# Fitting a minibinder to a helix-turn-helix regulator

This site asks a binder to handle two kinds of chemistry at once. One part is a helix with exposed aliphatic and aromatic side chains, which need nonpolar cover. The other is a spread of loops and short helices whose charges and backbone groups need polar partners once water is displaced. The target is a helix-turn-helix transcriptional regulator from Lactobacillaceae, and the binder is an 85-residue minibinder.

Target sequence: MPDKLGSYLRELRGKESLRDVSKRTNGKISHSYISDLEKGVSRRGNKISPSPETLKVLSKVYNTDYDKLMKLAGYSDKDYKKKYVDLADDDVVMSYEGKPIPPEDLEIMRRFFRGGKNDK

Starting design: SFFLNYGLSPRAARILVSMIESLRRLKRRGASREEIRRAVEYYMDEAEGELLINPDDVADGVLNLSESELETVLKVAKAIYAAAQ

All structures here are computed, and each effect on binding is a judgment drawn from a predicted interface, not a measurement.

In the starting model, binder helices 3 and 4 cover the target's I108, M109, F112 and F113. Binder helix 2 and the loop after it face the more polar region around the target's K28, S32, Y33, R43 and R44. Each variant is made from the best design so far and compared with it, and its mutations carry forward only if it is favored. Mutations always refer to the binder.

## Helix 3 and the loops

L51Q/N64T makes no real difference to the calculation. Binder loop position 51 only grazes the target's K28, as either leucine or glutamine. In helix 3, N64 hydrogen bonds to the backbone of the target's G115, whereas T64 rests against neighboring G116. One contact replaces another, apparently at little cost.

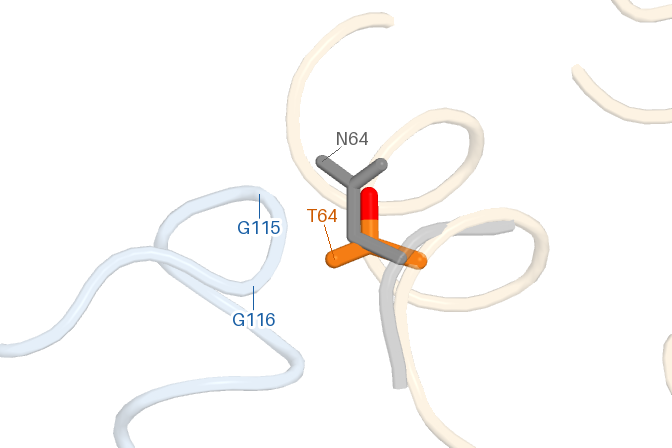
N64T beside the target's G115 and G116, with the old side chain in gray, the new one in orange and target residues in blue. The close-ups each come from a single predicted structure, whose polar contacts are dashed; the text goes by what most predictions agree on, which may be fewer bonds.

Y6F/E46Q comes out level with the starting design. In the binder's N-terminal loop, Y6 lightly brushes the target's V85, while F6 settles against its L87. In helix 2, the neutral Q46 gives up the salt bridge that E46 makes with the target's R44. The gain and loss may cancel, or both may be minor.

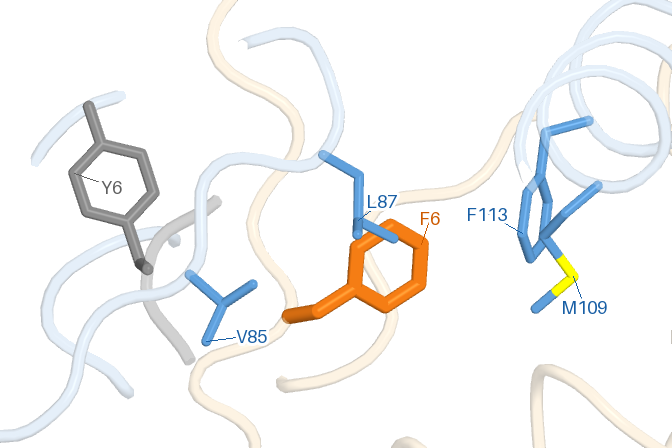
Y6F near the target's V85, L87, M109 and F113, with the old binder laid onto the new pose.

## Helix 4 and the nonpolar face

V73I/V76I is disfavored by the calculation. Both helix 4 residues keep their target partners: I108, M109 and F112 for position 73, and I101, D105 and M109 for position 76. Nearby, however, binder T72 loses the target's I108, and binder I80 loses its M94. An extra carbon at each position may hold the helix away from a surface that valine already fits.

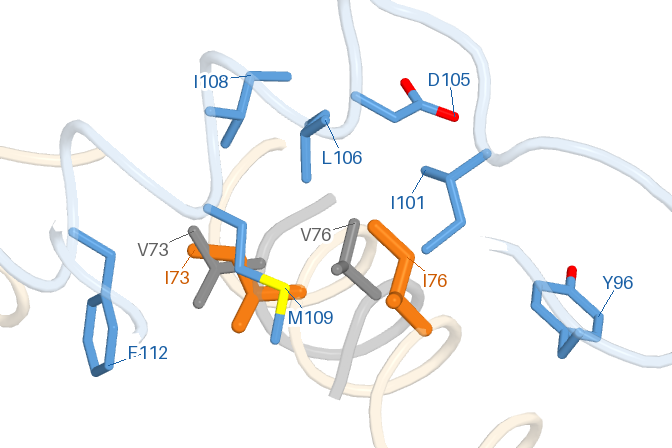
V73I and V76I facing the target's I101, D105, I108, M109 and F112.

## Helix 2 and the polar patch

The calculation is indifferent to M44R/E48V. In helix 2, M44 lies against the target's K28, and the arginine instead hydrogen bonds to the backbone of its G27. In the following loop, V48 keeps the backbone hydrogen bond to the target's Y33 but loses glutamate's packing there and its salt bridge to the target's R44. The bridge from binder D45 to target R43 also goes, so these losses could mask a benefit from the arginine.

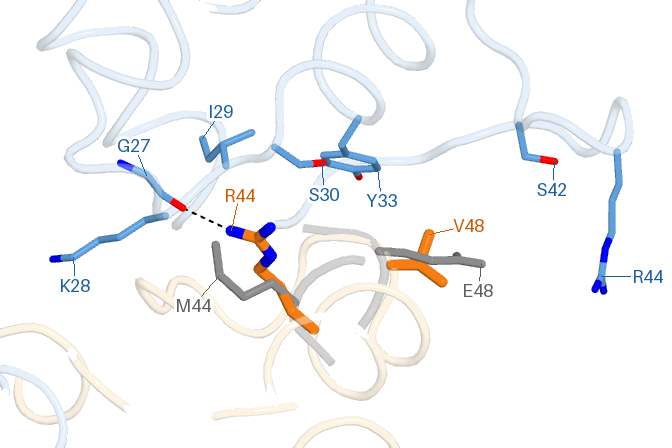
M44R and E48V with the target's G27, K28, Y33 and R44.

M44K/D45M is neither favored nor disfavored. K44 finds a hydrogen bond to the backbone of the target's K28. M45 still leans on the target's R43, but lacks aspartate's salt bridge to it and its hydrogen bond to target S32. Those polar contacts seem replaceable, at least alongside the lysine.

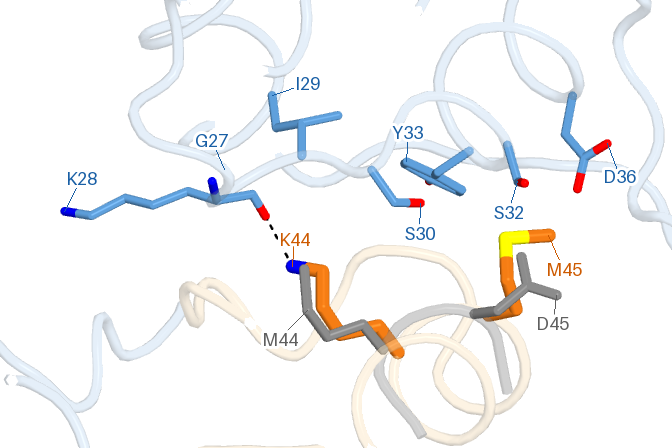
M44K and D45M near the target's K28, S30, S32 and Y33.

## The N-terminal loop and the flanks of the site

Y6L/D57S leaves predicted binding about where it was. Like tyrosine, L6 only skims the target's V85. In helix 3, S57 preserves both the contact with the target's R114 and the main-chain hydrogen bond with its G115. A bond between backbones needs no particular side chain, which may explain the tolerance.

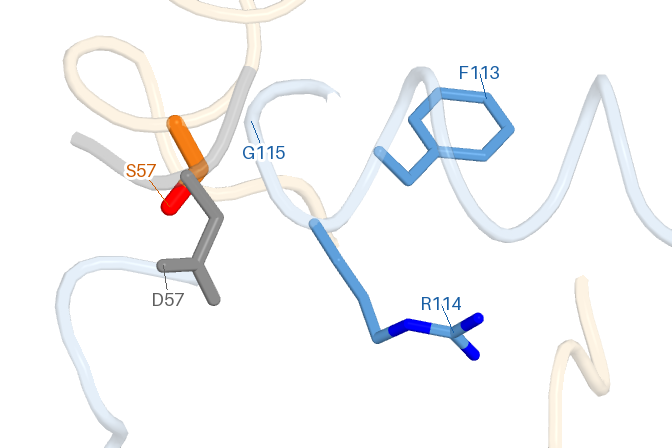
D57S alongside the target's F113, R114 and G115.

With F3W/K75W the calculation again shows no preference, so the starting design remains the best so far. Neither original residue has a steady target partner. W3, in the N-terminal loop, reaches the target's F113, and W75, in helix 4, covers its Y96, I101 and P102, while binder V76 loses I101. Large aromatic rings can add contact without improving the prediction.

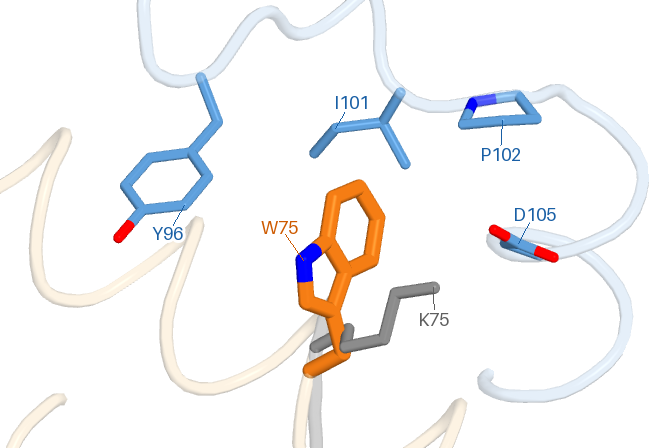
K75W by the target's Y96, I101, P102 and D105.

## The N-terminal loop and helix 2

G7I/D45Y is favored by the calculation and becomes the best design so far. G7 hardly reaches the target's Y84 and V85, whereas I7 nestles against its E53, Y84 and D86. On either side, main-chain hydrogen bonds appear from binder Y6 to target L87 and from binder L8 to target V85. Replacing flexible glycine with a β-branched residue plausibly encourages an extended backbone that can pair with the target's loop.

In helix 2, Y45 keeps a hydrogen bond to the target's S32 and also lies against it, but gives up aspartate's contacts with target R43. Since the mutations arrive together, neither can take the credit alone.

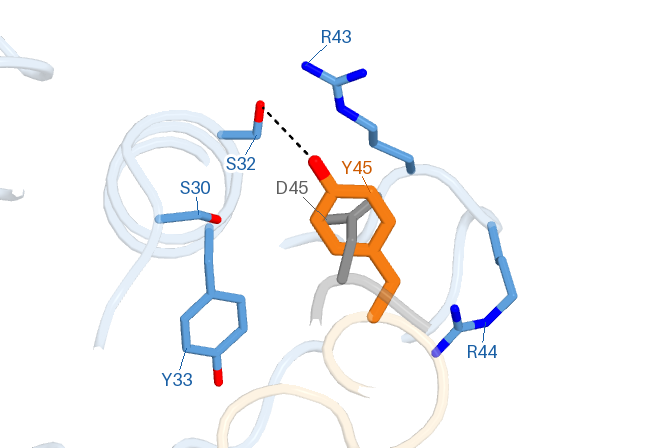
D45Y among the target's S30, S32, Y33, R43 and R44.

Adding Y6M/M44R is favored as well, and both mutations carry forward. M6 retains the main-chain hydrogen bond with the target's L87. Binder M44 is by now only loosely in touch with the target's G27 and K28, while the arginine bonds to the G27 backbone and rests on target S30. A long hydrogen-bond donor suits an exposed loop backbone. Still, M44R gave no net gain when paired with E48V, so its share of this one is uncertain.

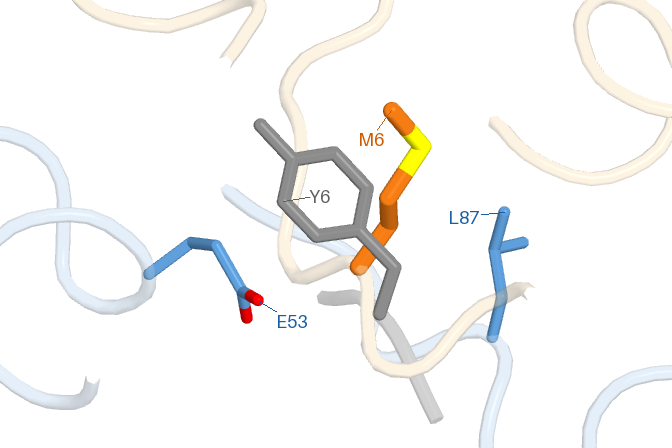
Y6M with the target's E53 and L87.

## The N-terminal loop and the nonpolar face

The calculation disfavors I7V/A79G. Valine keeps the target's Y84 and D86 and picks up its Y80, but loses isoleucine's contact with target P52 and the backbone hydrogen bond to target E53. In helix 4, A79 touches the target's Y96 and I101, while G79 merely grazes its S95. Each mutation removes a carbon from the interface, and glycine also tends to loosen a helix, so either could be responsible.

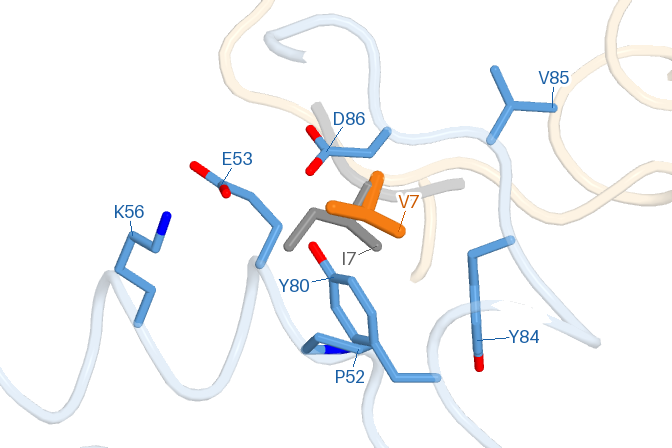
I7V amid the target's P52, E53, Y80, Y84 and D86.

I7A/E69Y is strongly disfavored. Of isoleucine's target partners, A7 retains only Y84. In helix 4, Y69 stays against the target's I108 but cannot reproduce glutamate's salt bridge to its R111. Binder Y45 gains contacts with target R43, which apparently do not make up for the lost packing and charge pairing.

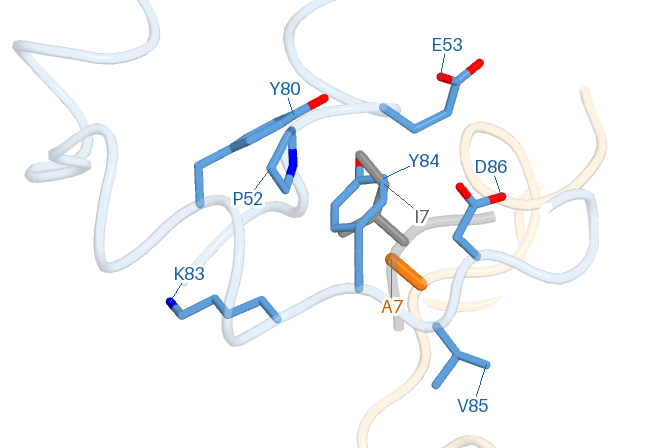
I7A with the target's P52, E53, Y84, V85 and D86.

L65F/V73L is also heavily disfavored by the calculation. In the loop before helix 4, L65 sits on the target's F112, and F65 spreads onto its I108 and R111 too. L73 keeps the target's M109 and F112 but loses I108, as does binder E69. The main-chain bond from binder D57 to target G115 also disappears. The larger residues seem to displace their neighbors in an area that is already well filled.

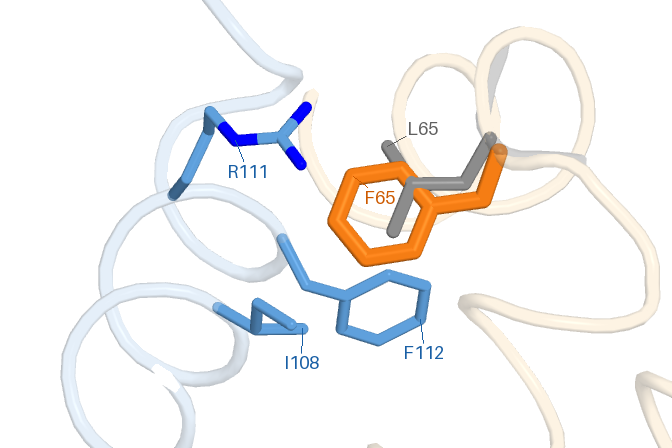
L65F beside the target's I108, R111 and F112.

I7Y, made on its own, is disfavored. The tyrosine touches the target's P52, E53, Y84 and D86 and extends to its Y80, but the backbone hydrogen bond to E53 is gone. This variant isolates position 7 and shows a computed preference for isoleucine over the larger ring. Together with the valine and alanine variants, it suggests that size and shape both matter here.

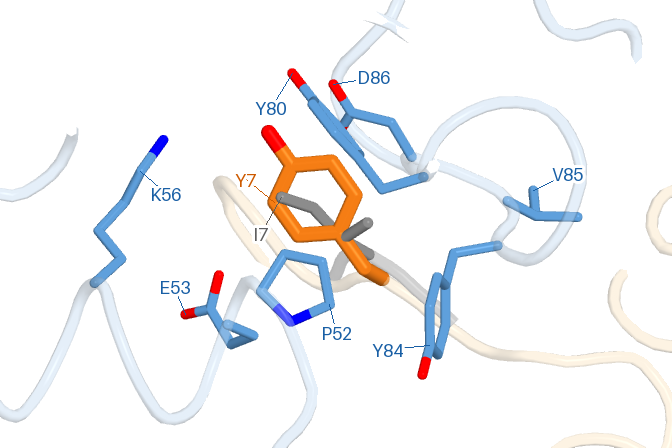
I7Y among the target's P52, E53, Y80, Y84 and D86.

The calculation likewise disfavors S9Y/V73F. In the N-terminal loop, position 9 leaves the target's Y84 to contact its S51 and hydrogen bond to its Y75. In helix 4, F73 trades the target's I108 for F113. The binder shifts as a whole, losing the main-chain bond from M6 to target L87 and the contact from I7 to target P52. Making room for one or both rings probably disturbs the loop's fit.

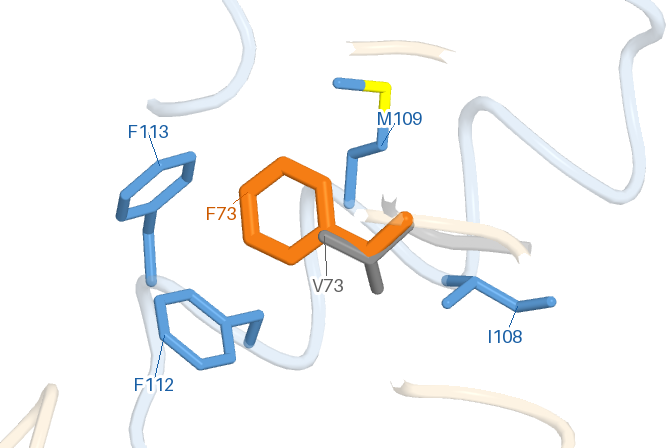
V73F facing the target's I108, M109, F112 and F113.

## The binder's N-terminal tip

F2D is favored by the calculation and joins the best design so far. F2 lies on the target's M94, whereas D2 has no steady partner, and elsewhere binder V76 gains contact with the target's Y96. The contacts do not readily explain the gain. One possibility is that a charged residue stays in solvent and lets the neighboring parts settle.

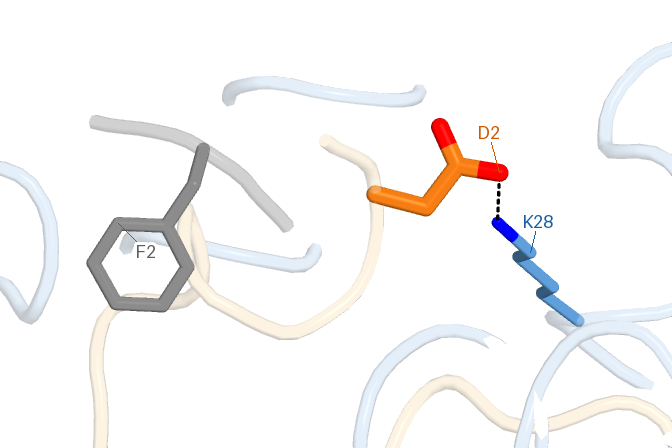
F2D with the target's K28, the old binder laid onto the new pose.

## The loop between helices 2 and 3

L52V alone is strongly disfavored. Leucine reaches the target's I29, E53, T54 and V57. The shorter valine keeps E53 and T54 and meets target K28, but loses the nonpolar I29 and V57. Farther away, binder F3 comes off the target's M109 and F113, although D2 and L4 of the binder gain contacts. Leucine appears to anchor this loop in a small hydrophobic spot within a polar region.

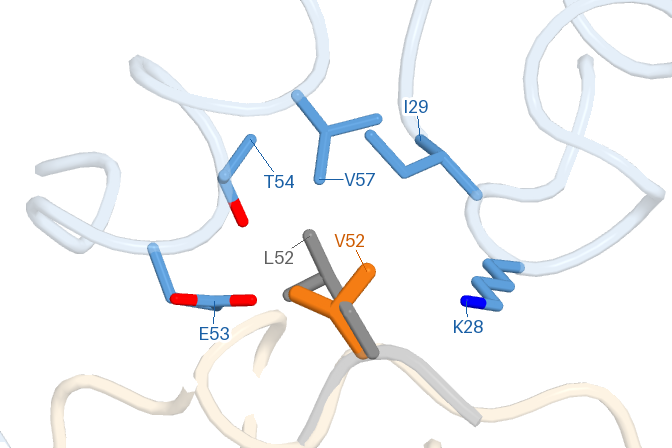
L52V near the target's K28, I29, E53, T54 and V57.

The calculation strongly disfavors L52F/V76Y. F52 touches the same target residues as leucine. In helix 4, Y76 keeps the target's D105 and M109, exchanges its Y96 for I101 and adds a hydrogen bond to D105. Meanwhile binder V73 loses target I108, and binder L65 loses target G116. Crowding at position 76 would agree with the V73I/V76I result, but the contacts alone do not account for so large a drop, and F52 may contribute.

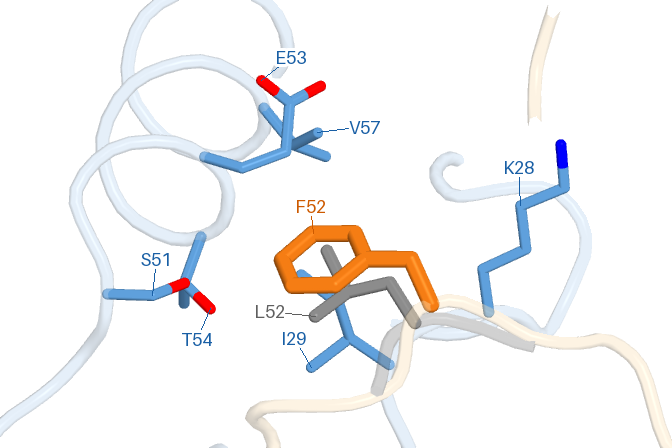
L52F with the target's I29, S51, E53, T54 and V57.

## The whole interface

The best design overall carries F2D/Y6M/G7I/M44R/D45Y. The calculation strongly favors it over the starting design, and its interface is predicted with confidence.

Final design: SDFLNMILSPRAARILVSMIESLRRLKRRGASREEIRRAVEYYRYEAEGELLINPDDVADGVLNLSESELETVLKVAKAIYAAAQ

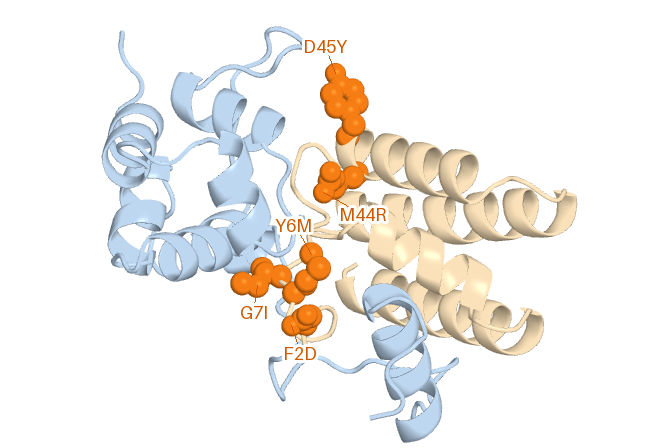
The final complex, with the target in pale blue, the binder in pale orange and the side chains that differ from the start as orange spheres.

The predictions favor a binder whose N-terminal loop pairs with the target's backbone, position 6 to L87 and position 8 to V85. Between them, isoleucine at position 7 fits against the target's P52, E53, Y84 and D86. Tyrosine there is disfavored, as are the paired variants containing valine or alanine. At position 2, aspartate is preferred to phenylalanine despite making no steady contact.

On the polar side, position 52 calls for leucine's reach to the target's I29 and V57, and shortening it to valine carries a large predicted cost. Binder R44 and Y45, both able to donate hydrogen bonds, belong to favored pairs, though neither is tested alone. Several salt bridges in this area can be lost in paired variants with little computed effect.

On the nonpolar face, the predictions favor modest aliphatic residues, with binder L65, V73 and V76 covering the target's I108, M109 and F112. Binder A79 against target Y96 and binder E69 paired with target R111 also look worth keeping, though the evidence on this face comes from paired mutations. The main thing to avoid is extra bulk where the fit is already close: every variant that enlarges position 73 or 76 is disfavored by the calculation, even when it adds new contacts.